Editing a nanobody against the UPF0102 protein Ga0123462_0460

The target is the UPF0102 protein Ga0123462_0460 from Pseudomonadota, or possibly one domain of it: MSTAQGRCGEDAAARYLARRGYKILDRNVRIGRGELDIVAGSESLLLFVEVKAHKTRESGLLAVDEDKCTRLYSAAEAWLVRHPQYSGLQCRFDLMIVTPRIGLPGWVPPHIEHMKDIIN

The starting binder is a 118-residue nanobody: EVQLVESGGGLVQPGGSLTLSCAASGFTVGFSRMAWYRQAPGKKRELVAAIQFEVNINYMDSVKGRFTISRDNAKNSVYLQMNSLRAEDTAVYYCARQRLSDPDKNSWGQGTLVTVSS

Co-folded model of the target and the binder:
């Protein structure tokens, strides 16, 4: 997702997470057999976040597909091997659906649906 | 339908060993955060050990070096090997699938009693 539209959605997701106390540790990682959109962390939790711009909730249902889960899990495990300082944190896979708010001032952030724990 | 079934509890002498097993169905253990908790009489349930991935294992301080959590993805099962058991380890042990977004949504087994006594 390298379009200006995709970058805007991912940037909004990263800001959303930062406002909630997460540090953004990595983005757009290609590793193992998959990709990780955002890796974010807190004191006790490591998040692997998939970001969908201009998508419906129907895309969230596809995120639980066994093949997708296997690719995300494999990528997350490979990332942890290369960043052992985070191996003590519990890990969660989340989905964020980012939709712009039509007709509102530009300082109003887009609508974000944060679906937590989508693989478990 | 998620189910967790613990087994392997029993009576053991101090210094002894015991292996707890947790057979899971309705979800994939290999894609889940799995944990053992315990609850002694009159005490709150406490986390003993947790496992996610091969590299992400946590233990409570008092069991480090004595207990080992592991999993077998082919059998969809989680284990707790307990060595050098002490009277303080006496408790009902519960297998759980953790939901970090909402702990009230954890899935729990029925528990298995471990008694460490002379």
């Amino acid at each position: 997702m390298s379009t200006a539209q995709g970058r805007c959605g991912e940037d909004a997701a990263a800001r959303y997470l930062a406002r909630r106390g997460y540090k953004i540790l990595d983005r757009n990682v290609r590793i193992g057999r998959g990709e990780l959109d955002i890796v974010a962390g807190s004191e006790s939790l490591l998040l692997f976040v998939e970001v969908k711009a201009h998508k419906t909730r129907e895309s969230g249902l596809l995120a639980v597909d066994e093949d997708k889960c296997t690719r995300l899990y494999s990528a997350a495990e490979a990332w942890l091997v290369r960043h052992p300082q985070y191996s003590g944190l519990q890990c969660r896979f989340d989905l964020m659906i980012v939709t712009p708010r039509i007709g509102l001032p530009g300082w109003v952030p887009p609508h974000i649906e944060h679906m937590k724990d989508i693989i478990n | 339908e998620v189910q967790l079934v613990e087994s392997g509890g029993g009576l053991v002498q101090p210094g002894g060993s015991l292996t707890l097993s947790c057979a899971a169905s309705g979800f994939t253990v290999g894609f889940s955060r799995m944990a053992w908790y315990r609850q002694a009489p009159g005490k709150k349930r406490e986390l003993v050990a947790a496992i996610q991935f091969e590299v992400n294992i946590n233990y409570m301080d008092s069991v480090k070096g004595r207990f080992t959590i592991s999993r077998d993805n082919a059998k969809n099962s989680v284990y707790l090997q307990m060595n050098s058991l002490r009277a303080e380890d006496t408790a009902v042990y519960y297998c759980a699938r953790q939901r970090l977004s909402d702990p009230d949504k954890n899935s729990w087994g029925q528990g298995t009693l471990v008694t460490v006594s002379s």

Numbering is sequential along each chain and follows no antibody scheme. On the target, the site runs from a helix (T70, Y73, A76, E77, L80) across a strand (Q90 to F93) to the C-terminal stretch (K116 to N120). The binder's CDR1 touches all three parts, CDR2 meets the helix and strand, and CDR3 meets the strand and C-terminus. All structures and outcomes here come from computational prediction of the interface, and none is measured. Each step edits the working design, meaning the best one so far.

Step 1 is L100T in CDR3. Carrying it, the binder is predicted to bind less well than the starting design. L100 rests against the target's Q90 and R92, whereas the threonine variant has no reliable placement on the target. Leucine probably covers the nonpolar stems of those long side chains in a way that the shorter, more polar threonine cannot. L100 stays.

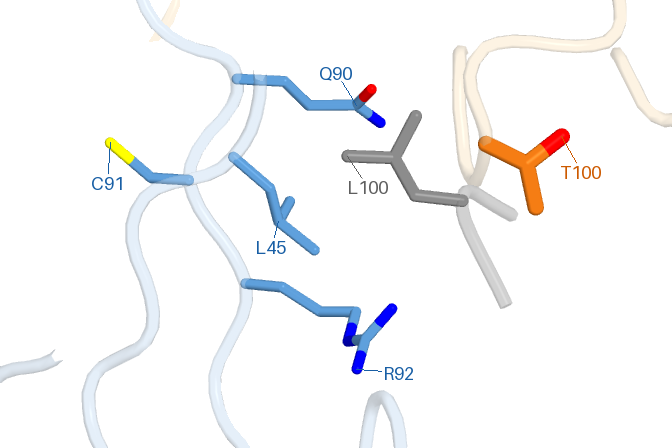
L100T with the old side chain in gray, the new one in orange, and target residues L45, Q90, C91 and R92 in blue. Only one of the repeated predictions is pictured each time, with dashes for its possible hydrogen bonds; the text follows the consensus of the predictions, so the two can differ.

Step 2 pairs R33Y in CDR1 with D104L in CDR3. This variant's predicted engagement with the target intensifies. R33 simply lies against the target's Q90, while Y33 keeps that packing, hydrogen-bonds to Q90 and adds a backbone hydrogen bond to the target's N120. Position 104 has no steady contact before or after. Elsewhere, the binder's F31 and E54 gain packing against the target's I119 and E77 respectively, and its R97 trades packing on N120 for a hydrogen bond to that residue's backbone. The tyrosine's new bonds are a plausible cause, but neither edit is tested alone. Both enter the working design.

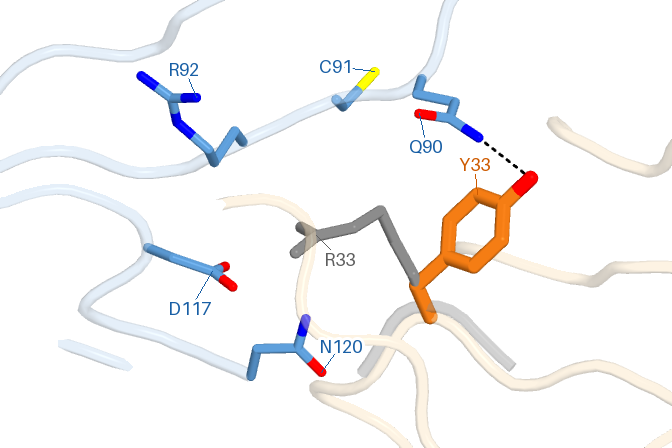
R33Y beside target residues Q90, C91, R92, D117 and N120.

Step 3 combines G30W and S32L in CDR1. With these in place, the binder is predicted to fall far short of the working design. Beforehand, G30 makes a backbone hydrogen bond to the target's Y73, and S32 just grazes Y73 and N120. Afterward, no convincing complex emerges. Enlarging two small residues may crowd the loop, though their effects cannot be separated here. Both edits are dropped.

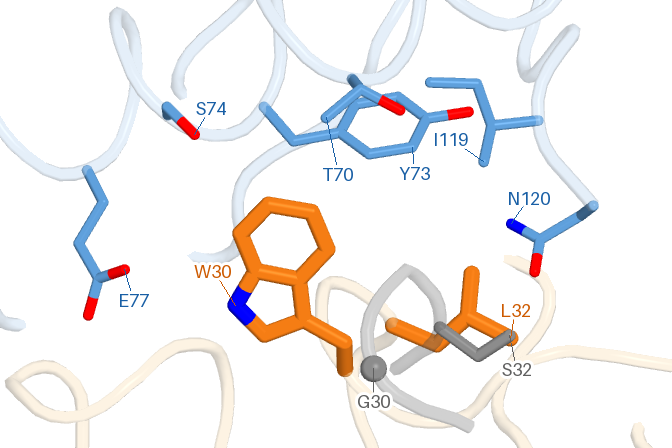
G30W and S32L with target residues including T70, Y73, I119 and N120.

Step 4 is G30K. Carrying it, the binder is about unchanged in predicted binding. The lysine only brushes the target's T70 and Y73, and the backbone hydrogen bond to Y73 goes, as does the one from the binder's S101 to the target's D117. Position 30 apparently has room for a long, flexible side chain but gains nothing from it. The working design keeps glycine.

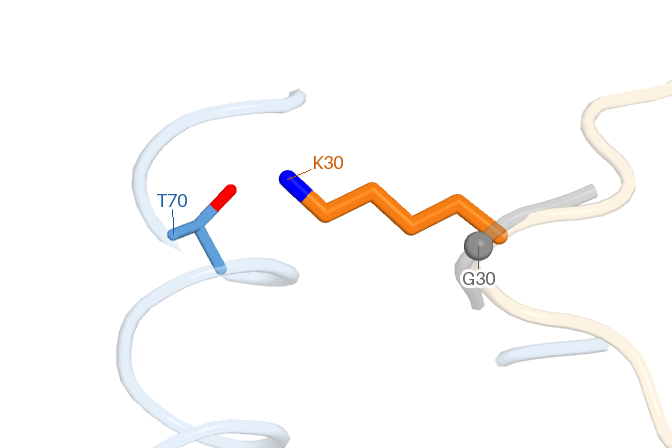
G30K next to the target's T70.

Step 5 makes G30I and S32Q together. The variant's modelled engagement with the target fades sharply. I30 keeps the backbone bond to the target's Y73, and Q32 makes only glancing contact with Y73, I119 and N120. However, the binder's F31 comes off the target's T70, and its R97 and Q98 lose their hydrogen bonds to N120. One reading is that glutamine disturbs the fit around the target's C-terminus, although isoleucine could contribute. Neither is kept.

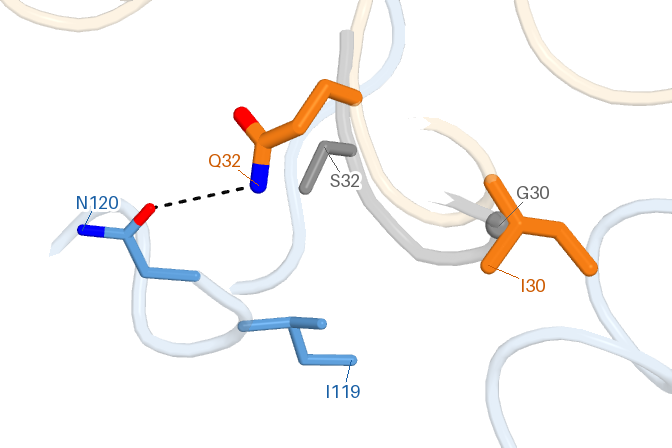
S32Q and G30I, shown with the target's I119 and N120.

Step 6 is K105E in CDR3. With it in place, the binder is expected to roughly match the working design. Neither lysine nor glutamate touches the target steadily, which may be why reversing the charge matters so little. The backbone bond from the binder's S101 to the target's D117 is lost at no evident cost. The working design stays as it is.

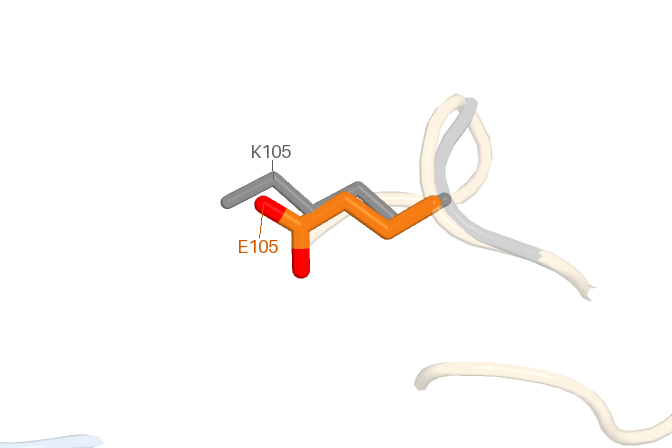
K105E, with no target residue near enough to draw.

Step 7 is Q52I in CDR2. Carrying it, the binder is severely impaired in predicted binding. Q52 sits against the target's C91 and hydrogen-bonds to its backbone, while the isoleucine variant cannot be placed with confidence. Exposed backbone groups on a strand favor a polar partner, and a hydrocarbon side chain would presumably leave this one unsatisfied. Q52 stays.

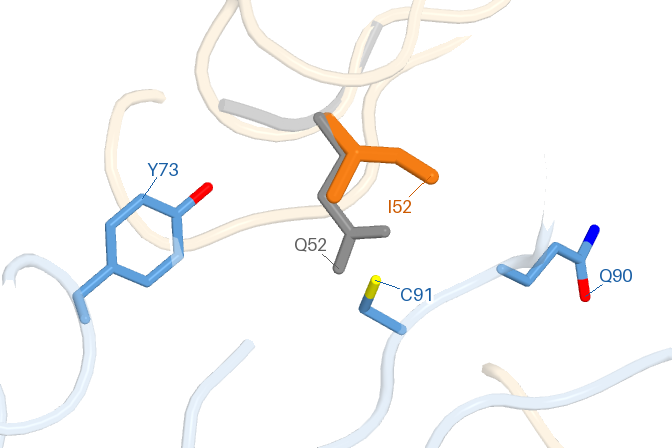
Q52I laid onto the earlier design's pose, with target residues Y73, Q90 and C91.

Step 8 joins S32Y in CDR1 with E54K in CDR2. Computed engagement with the target drops steeply. S32 lightly touches the target's Y73 and N120, and E54 both packs against the target's E77 and makes a backbone hydrogen bond to it. The variant has no dependable binding position. Lysine near E77 looks attractive on charge alone, so the tyrosine's bulk may be the problem, but the pair cannot establish that. Both are discarded.

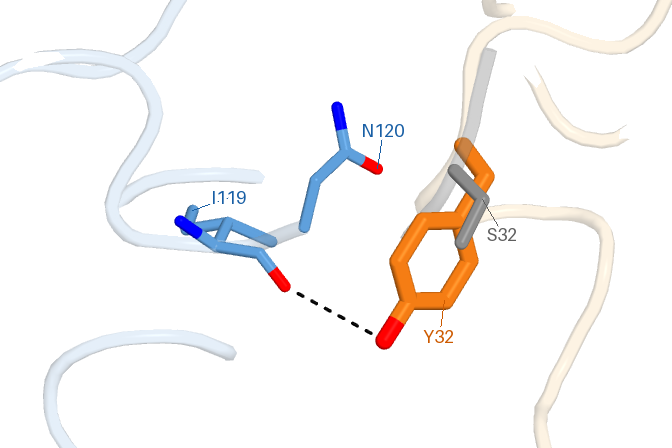
S32Y near the target's I119 and N120.

Step 9 is V55N in CDR2. With it in place, the binder is predicted to underperform the working design by a wide margin. V55 only skims E77, L80 and V81 on the target helix, yet the asparagine variant finds no well-defined fit. Such light contacts do not explain so large a loss. Valine may suit the partly nonpolar surface or support the loop's shape, and it stays.

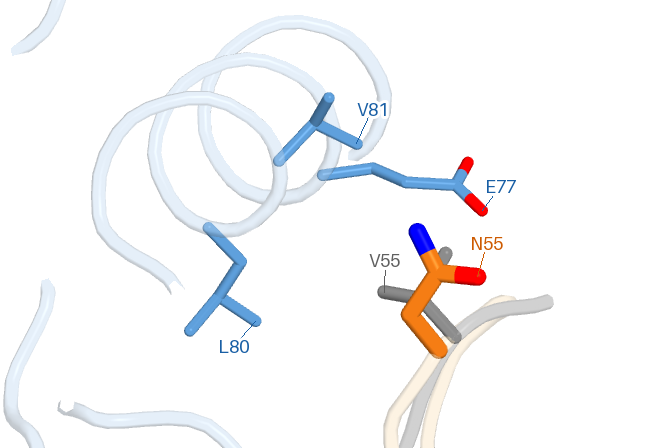
V55N laid onto the earlier design's pose, with target residues E77, L80 and V81.

Step 10 is F53W in CDR2. Carrying it, the binder has weaker predicted binding than the working design. F53 nestles between helix and strand, among the target's Y73, A76, E77, L80, C91 and F93. Tryptophan keeps these neighbors and also reaches the target's F48, but the backbone hydrogen bond to Y73 disappears, and the binder's E54 stops packing against E77. The larger ring probably fits only by shifting the loop, so touching more of the target brings no benefit. F53 is retained.

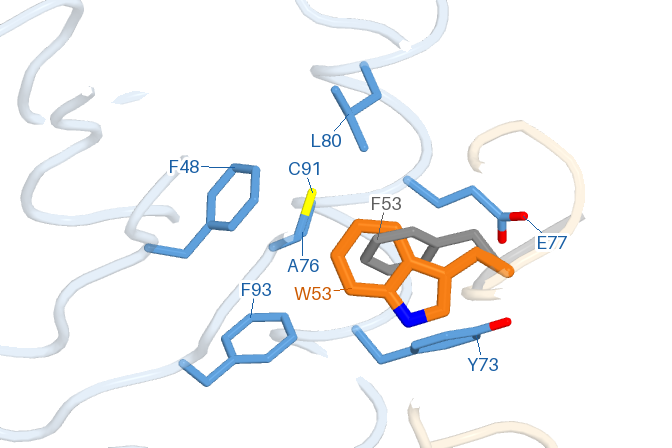
F53W among target residues F48, Y73, A76, E77, L80, C91 and F93.

Step 11 is S32W. The variant's predicted engagement with the target largely fades. Serine's slight contact with the target's Y73 and N120 gives way to a complex with no trustworthy arrangement. This time position 32 is changed alone, and the result agrees with the paired edits to leucine, glutamine and tyrosine. The likely lesson is that there is little room here, however unimportant serine's contacts look. S32 stays.

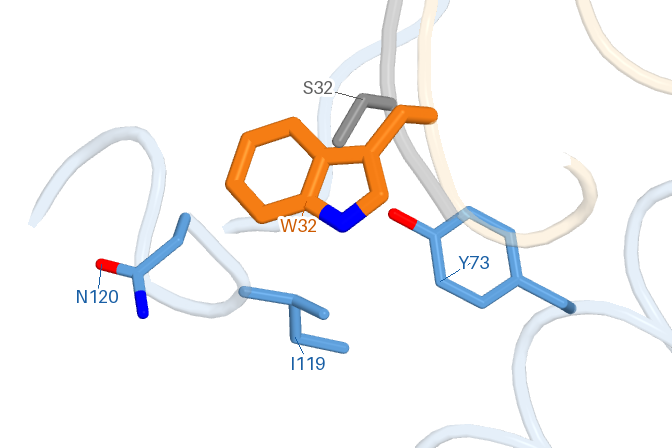
S32W with target residues Y73, I119 and N120.

Step 12 is F31I in CDR1. With it in place, the binder is expected to bind more weakly than the working design. F31 spans the target's T70, Y73 and I119. Isoleucine holds Y73 and I119 but misses T70, and the binder's R97 loses its bond to the backbone of the target's N120. Being hydrophobic seems insufficient without the phenyl ring's reach and shape, and the edit is dropped.

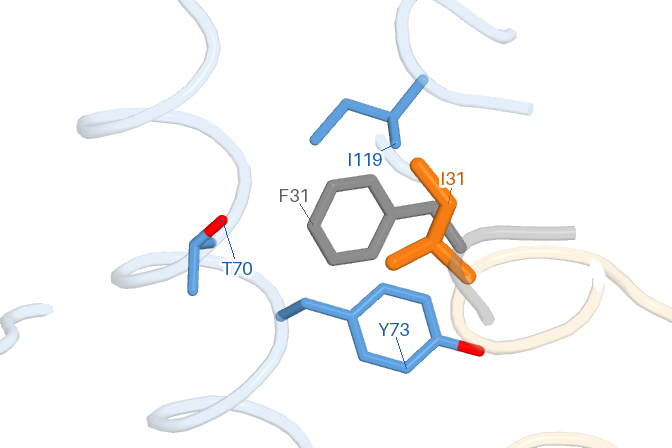
F31I beside the target's T70, Y73 and I119.

Step 13 combines F31W and Q52L. Carrying both, the binder is greatly impaired in modelled binding. The original residues provide packing against the target's T70, Y73 and I119 and the hydrogen bond to its C91 backbone. The variant's placement is too uncertain to assign new contacts. Either edit could be responsible, though Q52I already suggests that position 52 is sensitive. Neither carries forward.

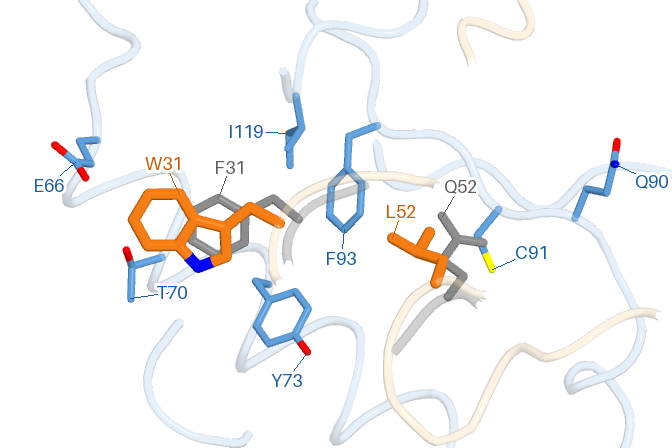
F31W and Q52L with target residues including T70, Y73, C91 and I119.

Step 14 is Q52L alone. Predicted engagement with the target again falls sharply. Glutamine's packing and hydrogen bond at the target's C91 give way to no reliable bound arrangement, so this edit is enough to produce a loss like that of step 13. With both leucine and isoleucine faring badly, the missing amide is a likelier cause than side-chain branching. Q52 remains.

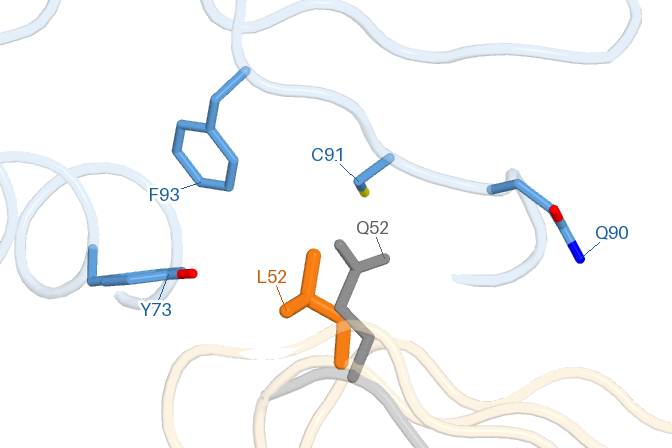
Q52L near the target's Y73, Q90, C91 and F93.

Step 15 pairs S101A with K105E in CDR3. With these in place, the binder is predicted to outbind the working design. S101's backbone hydrogen bond to the target's D117 is replaced by A101 packing against the target's K116, while position 105 still has no steady contact. The binder's R99 gains packing on the target's N120, and its R97 loses the bond to that backbone. Since K105E alone changes little, the gain probably involves alanine, whose methyl group would suit the nonpolar stem of K116, though the edits may act jointly. Both are carried forward.

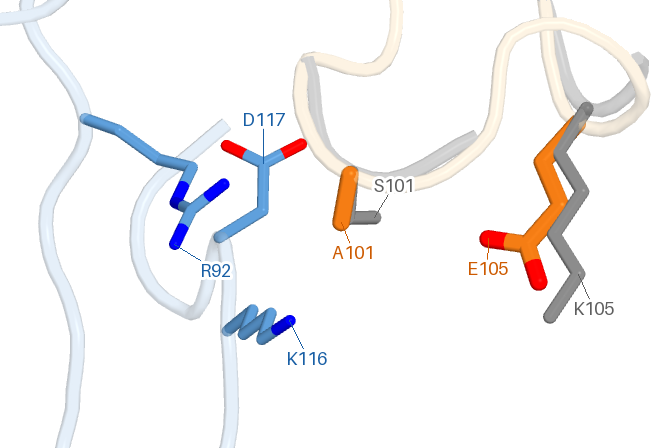
S101A and K105E with target residues R92, K116 and D117.

Step 16 is F53R. Carrying it, the binder is predicted to bind far less well than the working design. Phenylalanine fills the largely nonpolar pocket around the target's A76, L80, C91 and F93, whereas the arginine variant has no settled position. Burying a charge there is presumably too costly, even with the target's acidic E77 nearby. F53 stays.

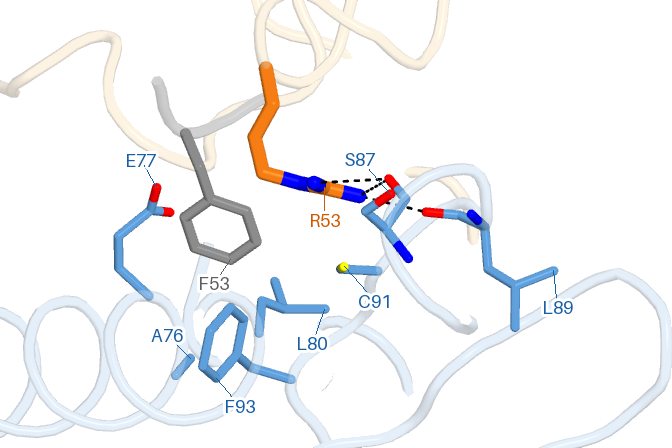
F53R with target residues including A76, E77, L80, C91 and F93.

Step 17 is P103G in CDR3. The variant's computed engagement with the target strengthens. Neither proline nor glycine makes steady contact, so the effect looks indirect. The binder's S32 now packs against and hydrogen-bonds to the target's N120, and its R97 regains the bond to that residue's backbone. Removing proline's constraint may let the loops settle more closely around the target's C-terminus. G103 joins the working design.

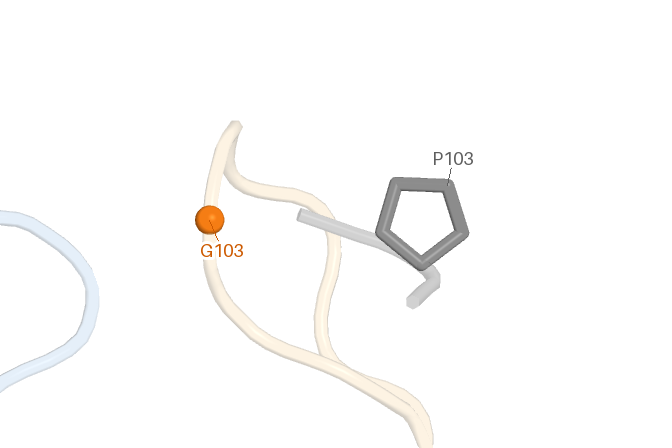
P103G with the old binder laid onto the new pose and no target residue near enough to draw.

Step 18 makes F53K and L100K. With both in place, the binder is expected to trail the working design badly. Before the edits, F53 occupies its pocket and makes a backbone bond to the target's Y73, and L100 makes one to the target's R92. Afterward, no credible complex is found. Lysine in the pocket plausibly has the same problem as arginine, and lysine at 100 may be repelled by R92, but their shares are unknown. Both are dropped.

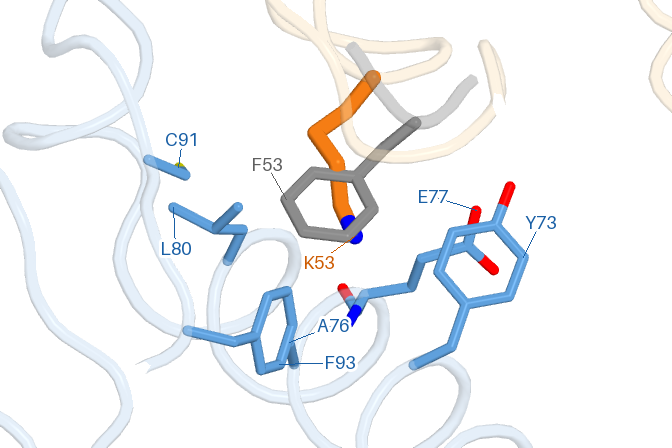
F53K among the target's Y73, A76, E77, L80, C91 and F93.

Step 19 combines F31W and A101Y. Carrying them, the binder is impaired in predicted binding. W31 keeps the target's Y73 and I119 but exchanges T70 for E66 and C69. Y101 gives up alanine's packing against the target's K116 and merely grazes R92, while the binder's S32 no longer packs on N120. Either larger ring could be upsetting a close fit, and neither is kept.

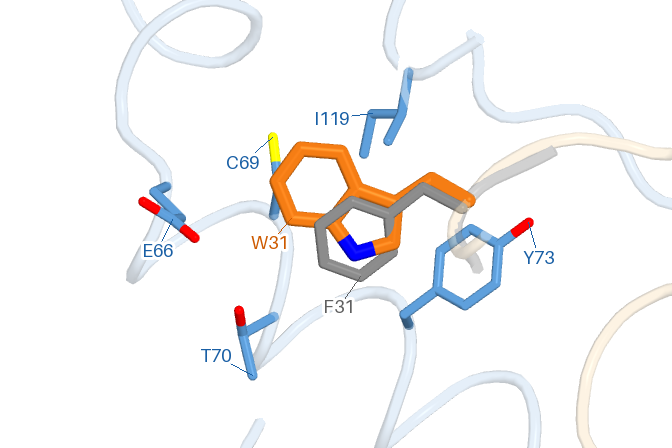
F31W with target residues E66, C69, T70, Y73 and I119.

The best design overall is the one from step 17, carrying R33Y, S101A, P103G, D104L and K105E: EVQLVESGGGLVQPGGSLTLSCAASGFTVGFSYMAWYRQAPGKKRELVAAIQFEVNINYMDSVKGRFTISRDNAKNSVYLQMNSLRAEDTAVYYCARQRLADGLENSWGQGTLVTVSS

It is predicted to bind far better than the starting nanobody, with a confidently modelled interface in which L104 now also lies against the target's D117.

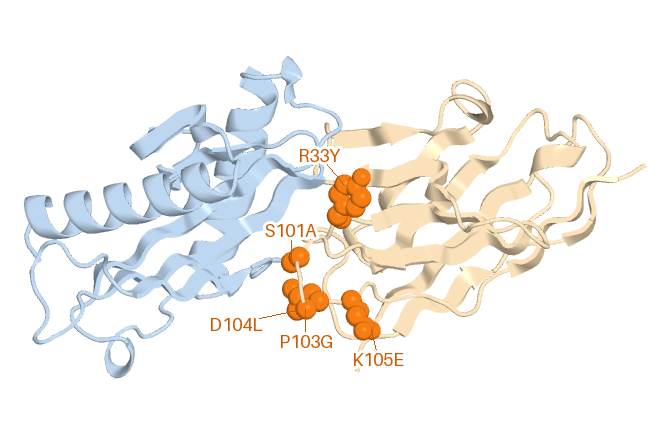
The whole final complex, with the target in pale blue, the binder in pale orange, and side chains that differ from the start as orange spheres.

For this target, the predictions favor phenylalanine at binder position 53 to fill the pocket between helix and strand, and another at 31 to bridge the target's T70, Y73 and I119. Along the strand, they favor glutamine at 52 to bond with the target's C91 backbone and leucine at 100 beside R92, with the best design also placing Y33 against Q90. At the target's C-terminus, they favor a small serine at 32 that joins the binder's R97 and Q98 around N120, a salt bridge from the binder's R99 to D117, and a compact residue at 101 against K116, apparently helped by glycine at 103. They argue against bulk at 32, aliphatic replacements at 52, positive charge or a larger ring at 53, and trading the valine at 55 for a polar asparagine.